# Fitting a nanobody to an archaeal TATA-box-binding protein

The surface this nanobody covers is mostly β-strand, with hydrophobic side chains lying among charged ones and loops around the border. It belongs to the TATA-box-binding protein of a Thermoplasmatales archaeon.

Target sequence: MILLFKVDQGKTFIKGIYILLEGHSMEDVVTENIIVEAKISDEFDLDAIAKELPDAKYNPDEFPGIEIRFPRASTIITKRGDFICSGAKDINEAKELLAKVVDILKEKGFKAKKKVKIGIKNLVISKDVKRWIDVKKLSLDLENVEYNPDKFPGAIYRGENGLIALIFDSGKIVCVGSADKKVLERFLKEVMEKIEGVG

Starting nanobody: QVQLQESGGGLVQSGGSLRLSCAASRNILSFLVMGWYRQAPGNQRELVASIFTSGTIYYVDSVKGRFTISRDIAENTVYLQMNSLNPEDTAVYYCKGYEFSRGRSADYWGKGTQVTVSS

A model of the two together, with the target as the first chain:
């Protein structure tokens, strides 16, 4: 809609605003969480692995895998040979943790692979617009926004294709629903435009 | 303040079916894994089925082939379809969300819904 944001500022808008929007969006967007998955073996004998990893968390009656925790992240290995990582700051850290887990497993005599395809399975991004947002007014003015503070402190903006934005009166916006960062960033821009249109 | 609310429990005869729902007050994709657990009288709570954020699913052996876990991201709800029920499935069923972020873990539990299977 806006070309790109500030249509009424034509000549500066075409060049200057485009550059500002791209720089601003890219610099101010934070990756809050990334969940990745890879297949690092055909299968694992979790009971055998747990005996060799006493510091790892394993109770198959309560949790569907062995959890190996790192300072910022949790990694899980499953019976079917999956590696799952939550809490890494980016894909590169997730790759490093995968390599560490594979090295640990190999050192203990278990088969595992490092050269694997790593898929992003969930991505959470956020932006602080650094101003108060009237989330109640937003929910009254927009059909796709729900606000029930007794259940959740933010407004829930529902986009197409499972995209969801959580909007807080503090000015924080959290976007989820796609593993593609570009998709989430475009959605974030859409949400910000809707917030500004309401006032 | 995360809230999980189960529904869909009840009395059903052996061989019957029930569908449980777990409505969440927070985006269900924010959890690393969500799952269904059950507790029969006098027993400890046990895992039944789990769904990871990725969509990867796990079932315990006793329910495999009979129960199906699924979710509706737009409705923010996780489901457990239970078929071919037998009296041993009688329990209170709980929804759980497990989160790990920024070096901290958290468990969120629903209040439970009773499932009773008559012989």
């Amino acid at each position: 809609m806006i070309l790109l944001f500030k249509v009424d500022q034509g000549k500066t808008f075409i060049k200057g605003i485009y550059i500002l929007l791209e720089g601003h969006s890219m610099e101010d967007v934070v990756t809050e969480n990334i969940i990745v998955e890879a297949k690092i073996s055909d299968e694992f004998d979790l009971d055998a692995i747990a005996k060799e990893l006493p510091d790892a968390k394993y109770n198959p009656d309560e949790f569907p895998g062995i959890e190996i925790r790192f300072p910022r992240a949790s990694t899980i290995i499953t019976k079917r040979g999956d590696f799952i990582c939550s809490g890494a700051k980016d894909i590169n850290e997730a790759k490093e943790l995968l390599a560490k887990v594979v090295d640990i497993l190999k050192e203990k005599g278990f088969k595992a692979k490092k050269k694997v395809k790593i898929g992003i399975k969930n991505l959470v991004i956020s932006k602080d617009v650094k101003r108060w947002i009237d989330v109640k007014k937003l929910s009254l003015d927009l059909e796709n926004v729900e606000y029930n503070p007794d259940k959740f402190p933010g407004a829930i903006y529902r986009g197409e294709n499972g995209l969801i934005a959580l909007i807080f009166d503090s000015g924080k916006i959290v976007c989820v629903g796609s593993a593609d960062k570009k998709v989430l960033e475009r959605f974030l821009k859409e949400v910000m435009e809707k917030i500004e249109g309401v006032g | 303040q995360v809230q999980l609310q189960e529904s869909g429990g009840g009395l059903v005869q052996s061989g019957g079916s029930l569908r449980l729902s777990c409505a969440a007050s927070r985006n269900i994709l924010s959890f690393l894994v969500m799952g269904w657990y059950r507790q029969a009288p006098g027993n400890q709570r046990e895992l039944v089925a789990s769904i990871f954020t990725s969509g990867t699913i796990y079932y315990v052996d006793s329910v495999k082939g009979r129960f199906t876990i699924s979710r509706d991201i737009a409705e923010n709800t996780v489901y457990l379809q239970m078929n071919s029920l037998n009296p041993e499935d009688t329990a209170v069923y709980y929804c759980k969300g497990y989160e790990f972020s920024r070096g901290r873990s958290a468990d969120y539990w629903g209040k439970g819904t009773q499932v009773t299977v008559s012989s």

The structures and binding changes described here all come from computation, and none has been measured at the bench. Residues are numbered sequentially along each chain, not by an antibody scheme. Each candidate carries one or more swaps in the nanobody and is compared with the parent, the best design up to that point.

## The CDR3 loop

What happens when the binder's Phe100 is changed to Trp?

Result: Predicted binding is reduced, and the parent stays. Phe100 rests against the target's Arg69, Ala73 and Ser74, while its backbone hydrogen-bonds to the target's Ser86. The Trp candidate cannot be placed reliably, so there is no telling how the larger ring sits.

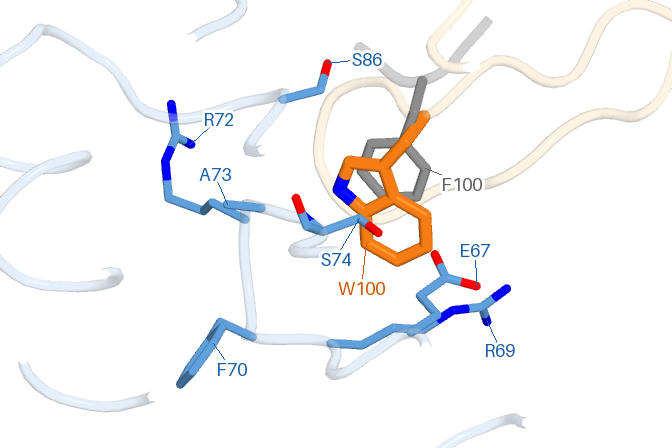
Phe100 to Trp near the target's Arg69, Ala73, Ser74 and Ser86, with the old side chain gray, the new one orange and target residues blue. These views use one predicted model apiece and draw its polar contacts as dashes; the text follows the consensus of the predictions, so the two can differ.

How does Ser105 to Tyr, further along CDR3, fare?

Result: The swap is predicted to weaken binding and is dropped. Ser105 hydrogen-bonds to the target's Arg69. Tyrosine would hold its hydroxyl much farther out, which may spoil that bond, but this candidate's placement is also too uncertain to say.

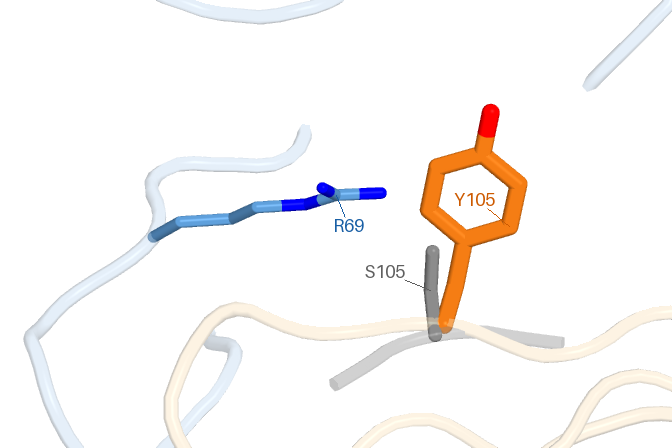
Ser105 to Tyr beside the target's Arg69, with the variant laid onto the earlier design's pose.

## CDR1 and CDR2

What does Ser30 to Met do in CDR1?

Result: Predicted binding is improved, making this the new parent. Ser30 has no consistent contact, whereas methionine grazes the target's Asn122, Val124 and Val176. A long, flexible, nonpolar side chain plausibly suits those valines. Elsewhere, the binder's Ser50 settles against the target's Pro64.

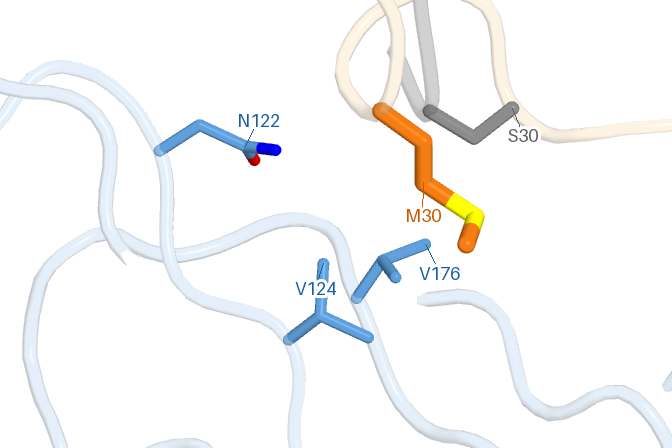
Ser30 to Met, with the target's Asn122, Val124 and Val176.

And Ser50 to Asn, in CDR2?

Result: This is computed to be strongly unfavorable, so Ser50 stays. The serine lies against the target's Pro64, and a bulkier amide may not fit there. That is only an inference, because the Asn candidate yields no dependable arrangement of the complex.

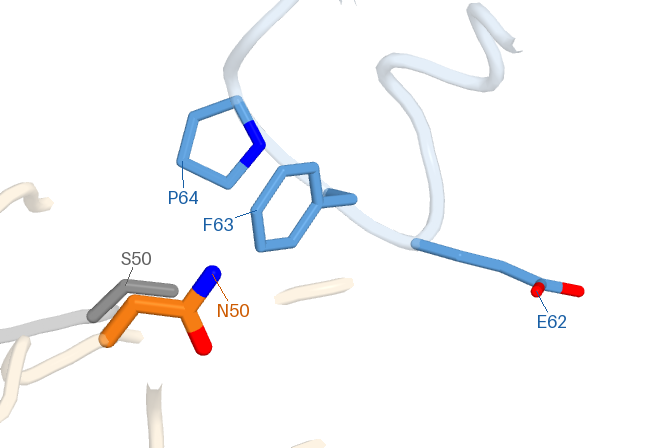
Ser50 to Asn, with the target's Glu62, Phe63 and Pro64.

What about Thr53 to Ser together with Tyr58 to Asp, both in CDR2?

Result: The pair is predicted to boost binding and is carried forward. Thr53 leans on the target's Ile35 and Asn122; serine keeps the Ile35 contact and hydrogen-bonds to Asn122. Position 58 trades tyrosine's contact with the target's Pro64 for a salt bridge to its Lys79. The binder's Asn27 and Leu29 also gain contacts with the target's Leu166 and Val176, respectively. Either swap, or both, could be responsible.

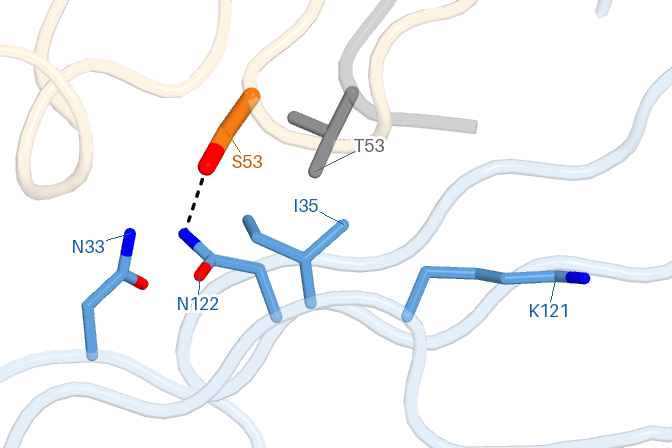
Thr53 to Ser, with the target's Asn33, Ile35, Lys121 and Asn122.

How does Phe31 to Ile, in CDR1, turn out?

Result: The swap is computed to be favorable and joins the parent. Neither side chain touches the target consistently, so direct contacts do not explain it. The effect may be indirect: the binder's Leu32 gains contact with the target's Ile35, Asp58 nestles against Lys79, and Gly103 forms a backbone hydrogen bond with Arg72.

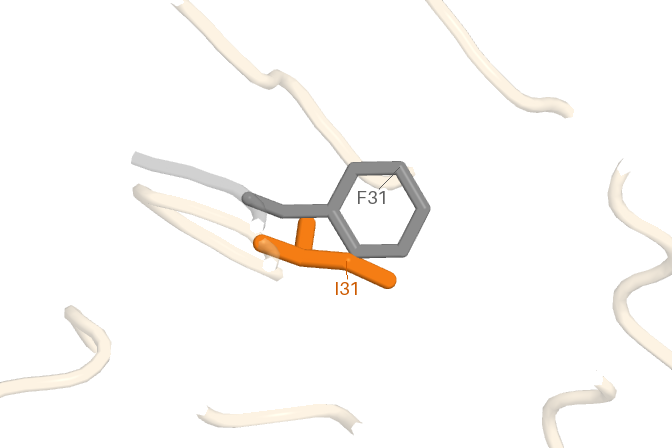
Phe31 to Ile, with no target residue close enough to be drawn.

## Around the target's arginines

What comes of Arg102 to Trp plus Ser105 to Lys in CDR3?

Result: Predicted binding is sharply reduced, and the parent stands. Arg102 forms a salt bridge with the target's Glu32. Tryptophan gives that up, instead lying against the target's Arg72 and bonding to it backbone to backbone. Lys105 replaces serine's hydrogen bond to the target's Arg69 with a contact between like charges. Both changes look electrostatically costly, though their shares cannot be separated.

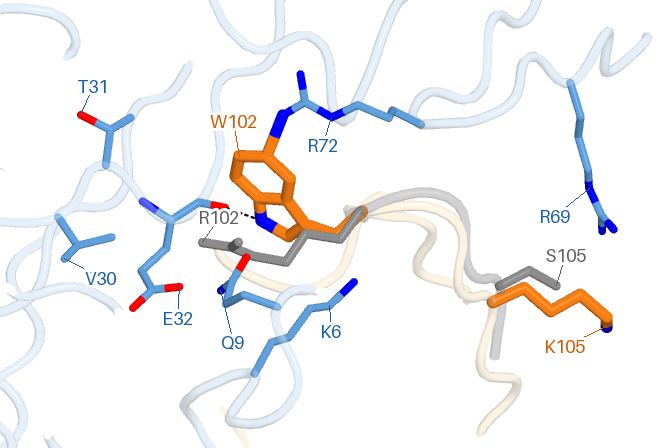
Arg102 to Trp and Ser105 to Lys, with target residues including Glu32, Arg69 and Arg72.

What if the binder's Phe100 becomes Ser?

Result: This is predicted to diminish binding, so Phe100 remains. Serine hydrogen-bonds to the target's Glu67, Arg69 and Ser74, but the ring's snug fit against Arg69, Ala73 and Ser74 disappears, as does the backbone bond to Ser86. The binder's Tyr98 also loses its bond to Arg69. The new polar contacts apparently cannot replace a ring covering this patch.

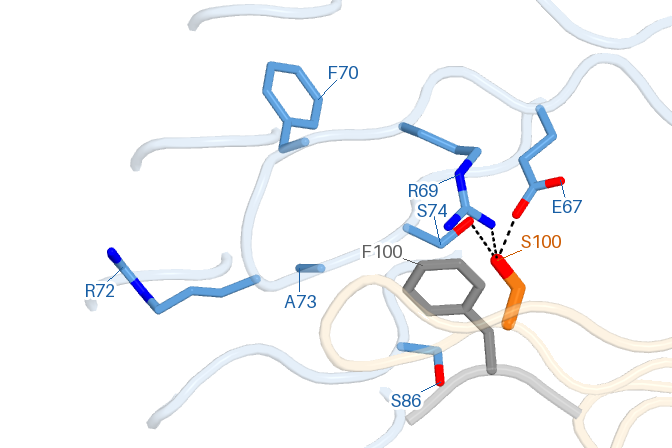
Phe100 to Ser, with target residues including Glu67, Arg69, Ser74 and Ser86.

How do Ser53 to Tyr and Thr56 to Arg do in CDR2?

Result: Together they are predicted to weaken binding greatly, and neither is kept. In this parent, Ser53 only brushes the target's Ile35 and Asn122, while Thr56 hydrogen-bonds to its Glu37. Tyr53 presses against Ile35, Lys121 and Asn122 and bonds to Glu37, while Arg56 turns to the target's Arg80 and Asp82, forming a salt bridge with the latter.

Their neighbors pay for this: the binder's Ser54 loses its own bond to Glu37, and Phe52 loses contact with the target's Ile76 and Thr78. The larger side chains may push the loop out of its seat.

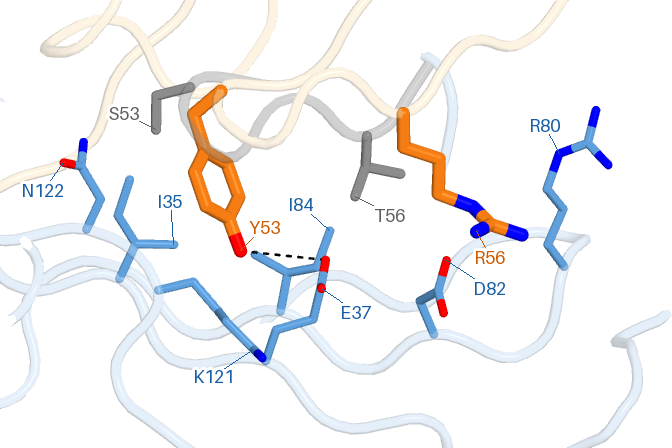
Ser53 to Tyr and Thr56 to Arg, with target residues including Ile35, Glu37, Arg80 and Asp82.

What is the effect of Gly103 to Asn with Ser105 to Lys in CDR3?

Result: Predicted binding is improved, and both swaps enter the parent. Glycine's backbone bond to the target's Arg72 gives way to an asparagine hydrogen bond with its Glu32. The binder's Arg102 now lies against Arg72, despite their like charges. Lys105 loses serine's bond to the target's Arg69 and makes no lasting contact, so lysine seems tolerable here when it stays clear of that arginine. Neither swap can be credited alone.

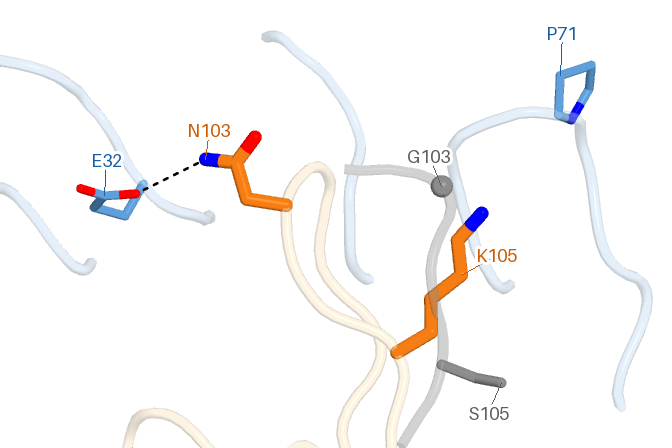
Gly103 to Asn and Ser105 to Lys, with the target's Glu32 and Pro71 and the old binder laid onto the new pose.

## CDR3 aromatics and the CDR2 turn

What happens with Tyr98 to Gln in CDR3?

Result: A large drop in binding is predicted, and Tyr98 is retained. Its ring sits against the target's Phe63 and Glu67, and it hydrogen-bonds to Glu67 and Arg69. Glutamine keeps only the Phe63 contact, and a new salt bridge between the binder's Lys96 and the target's Glu62 does not compensate. Tyrosine probably suits this spot by pairing a flat surface with a far-reaching hydroxyl.

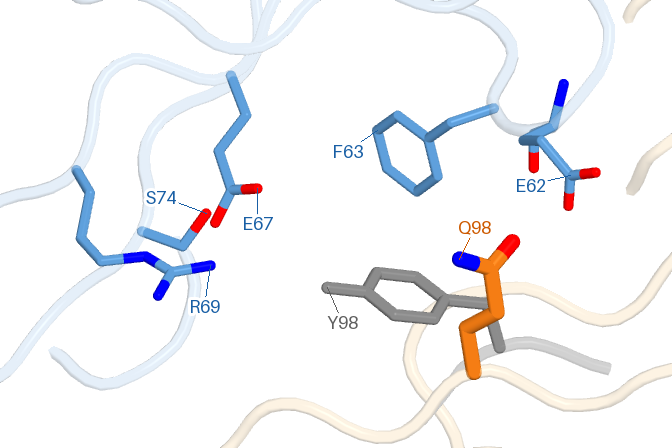
Tyr98 to Gln, with target residues including Phe63, Glu67 and Arg69.

What about Ser54 to Thr and Ile57 to Leu in CDR2, combined with Phe100 to Trp in CDR3?

Result: The combination is predicted to strengthen binding and becomes the parent. Thr54 keeps serine's bond to the target's Glu37 and its contact with Lys121, and adds close contact with Glu37. Leu57 loses isoleucine's backbone bond to the target's Arg80 and only skims it. Trp100 preserves phenylalanine's contacts, adding hydrogen bonds to the target's Asn33 and the backbone of Arg72.

Trp100 alone was computed to be unfavorable in the starting design. Its value may depend on the surrounding sequence, or the other swaps may supply the gain.

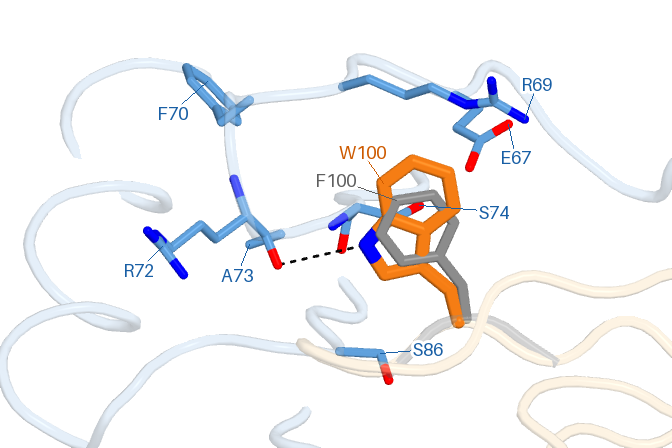
Phe100 to Trp, with target residues including Arg69, Arg72, Ala73, Ser74 and Ser86.

## CDR1 and the far end of CDR2

How does Arg26 to Phe, in CDR1, fare?

Result: It is computed to be unfavorable and is set aside. Arg26 has no regular partner, while phenylalanine reaches the target's Phe152 and Leu166. However, the binder's Met30 loses contact with the target's Val174, so the new interaction may draw CDR1 away from an existing one.

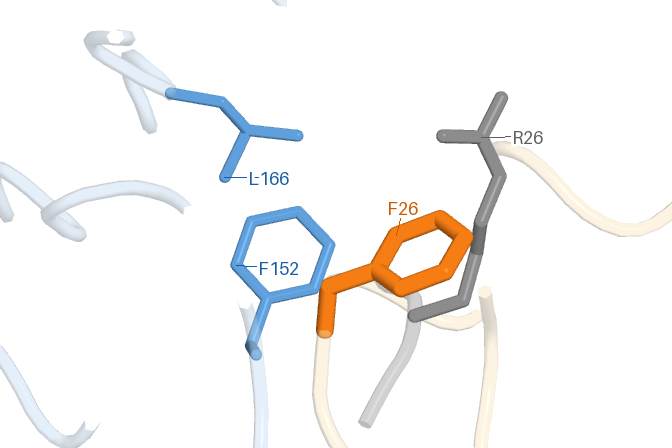
Arg26 to Phe, with the target's Phe152 and Leu166 and the old binder laid onto the new pose.

What do Asp58 to Leu in CDR2 and Tyr98 to Phe in CDR3 do together?

Result: Predicted binding is reduced, leaving the parent in place. Leu58 keeps aspartate's contact with the target's Pro64 and reaches Thr78 and Arg80, but forfeits the salt bridge to Lys79. Phe98, lacking a hydroxyl, loses tyrosine's bonds to the target's Glu67 and Arg69 and touches only Phe63. Either polar loss could account for the decline.

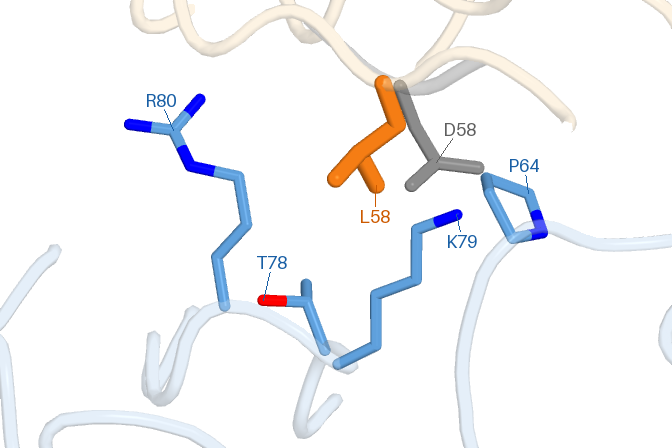
Asp58 to Leu, with the target's Pro64, Thr78, Lys79 and Arg80.

And Leu29 to Ile in CDR1, with Leu57 to Thr in CDR2?

Result: The pair is predicted to diminish binding and is not adopted. Ile29 contacts the target's Val176 just as leucine does, and Thr57 restores the backbone bond to its Arg80. These contacts do not explain the decline. Elsewhere, though, the binder's Asp58 loses contact with the target's Pro64, and Trp100 loses its bond to Asn33.

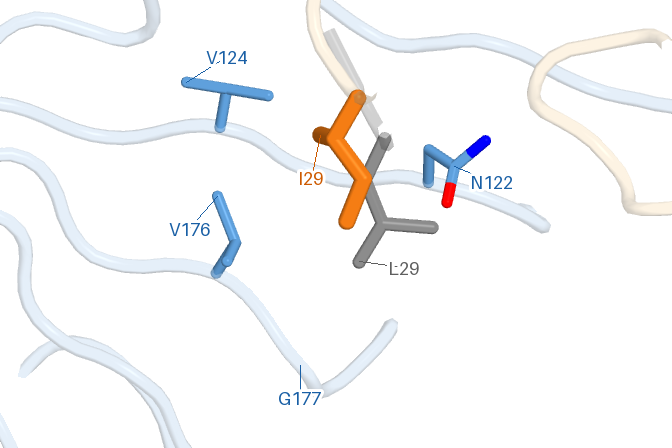
Leu29 to Ile, with the target's Asn122, Val124, Val176 and Gly177.

## The whole interface

The best design carries Met30, Ile31, Ser53, Thr54, Leu57, Asp58, Trp100, Asn103 and Lys105. Its predicted binding is greatly improved over the start, and its interface is modelled with confidence.

Final nanobody: QVQLQESGGGLVQSGGSLRLSCAASRNILMILVMGWYRQAPGNQRELVASIFSTGTLDYVDSVKGRFTISRDIAENTVYLQMNSLNPEDTAVYYCKGYEWSRNRKADYWGKGTQVTVSS

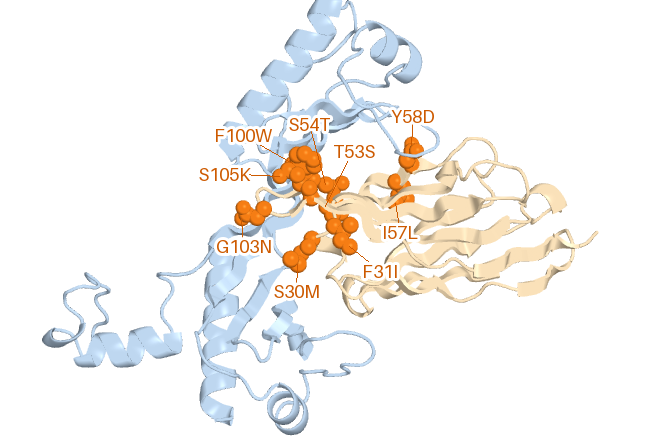
The final complex, with the target pale blue, the binder pale orange and side chains that differ from the start as orange spheres.

In CDR3, the predictions favor tyrosine at 98, bonding to the target's Glu67 and Arg69, and an aromatic ring at 100, covering Arg69, Ala73 and Ser74. Tryptophan appears there only as part of a favorable combination. Arg102 remains, ending up in a salt bridge with the target's Glu93.

In CDR1, they favor methionine at 30, against the target's Val124, Val174 and Val176, and isoleucine over phenylalanine at 31. The binder's Leu32 and Phe52, never swapped, cover the hydrophobic patch around the target's Ile76.

In CDR2, the favored designs use small polar side chains: serine at 50 beside the target's Pro64, serine at 53 by Asn122, threonines at 54 and 56 bonding to Glu37, and aspartate at 58 facing Lys79.

The predictions argue against adding bulk at 50 or at 53 and 56 together, removing the ring at 98 or 100, and probably placing a positive charge against the target's Arg69. They also argue against new contacts that come at the expense of established ones nearby.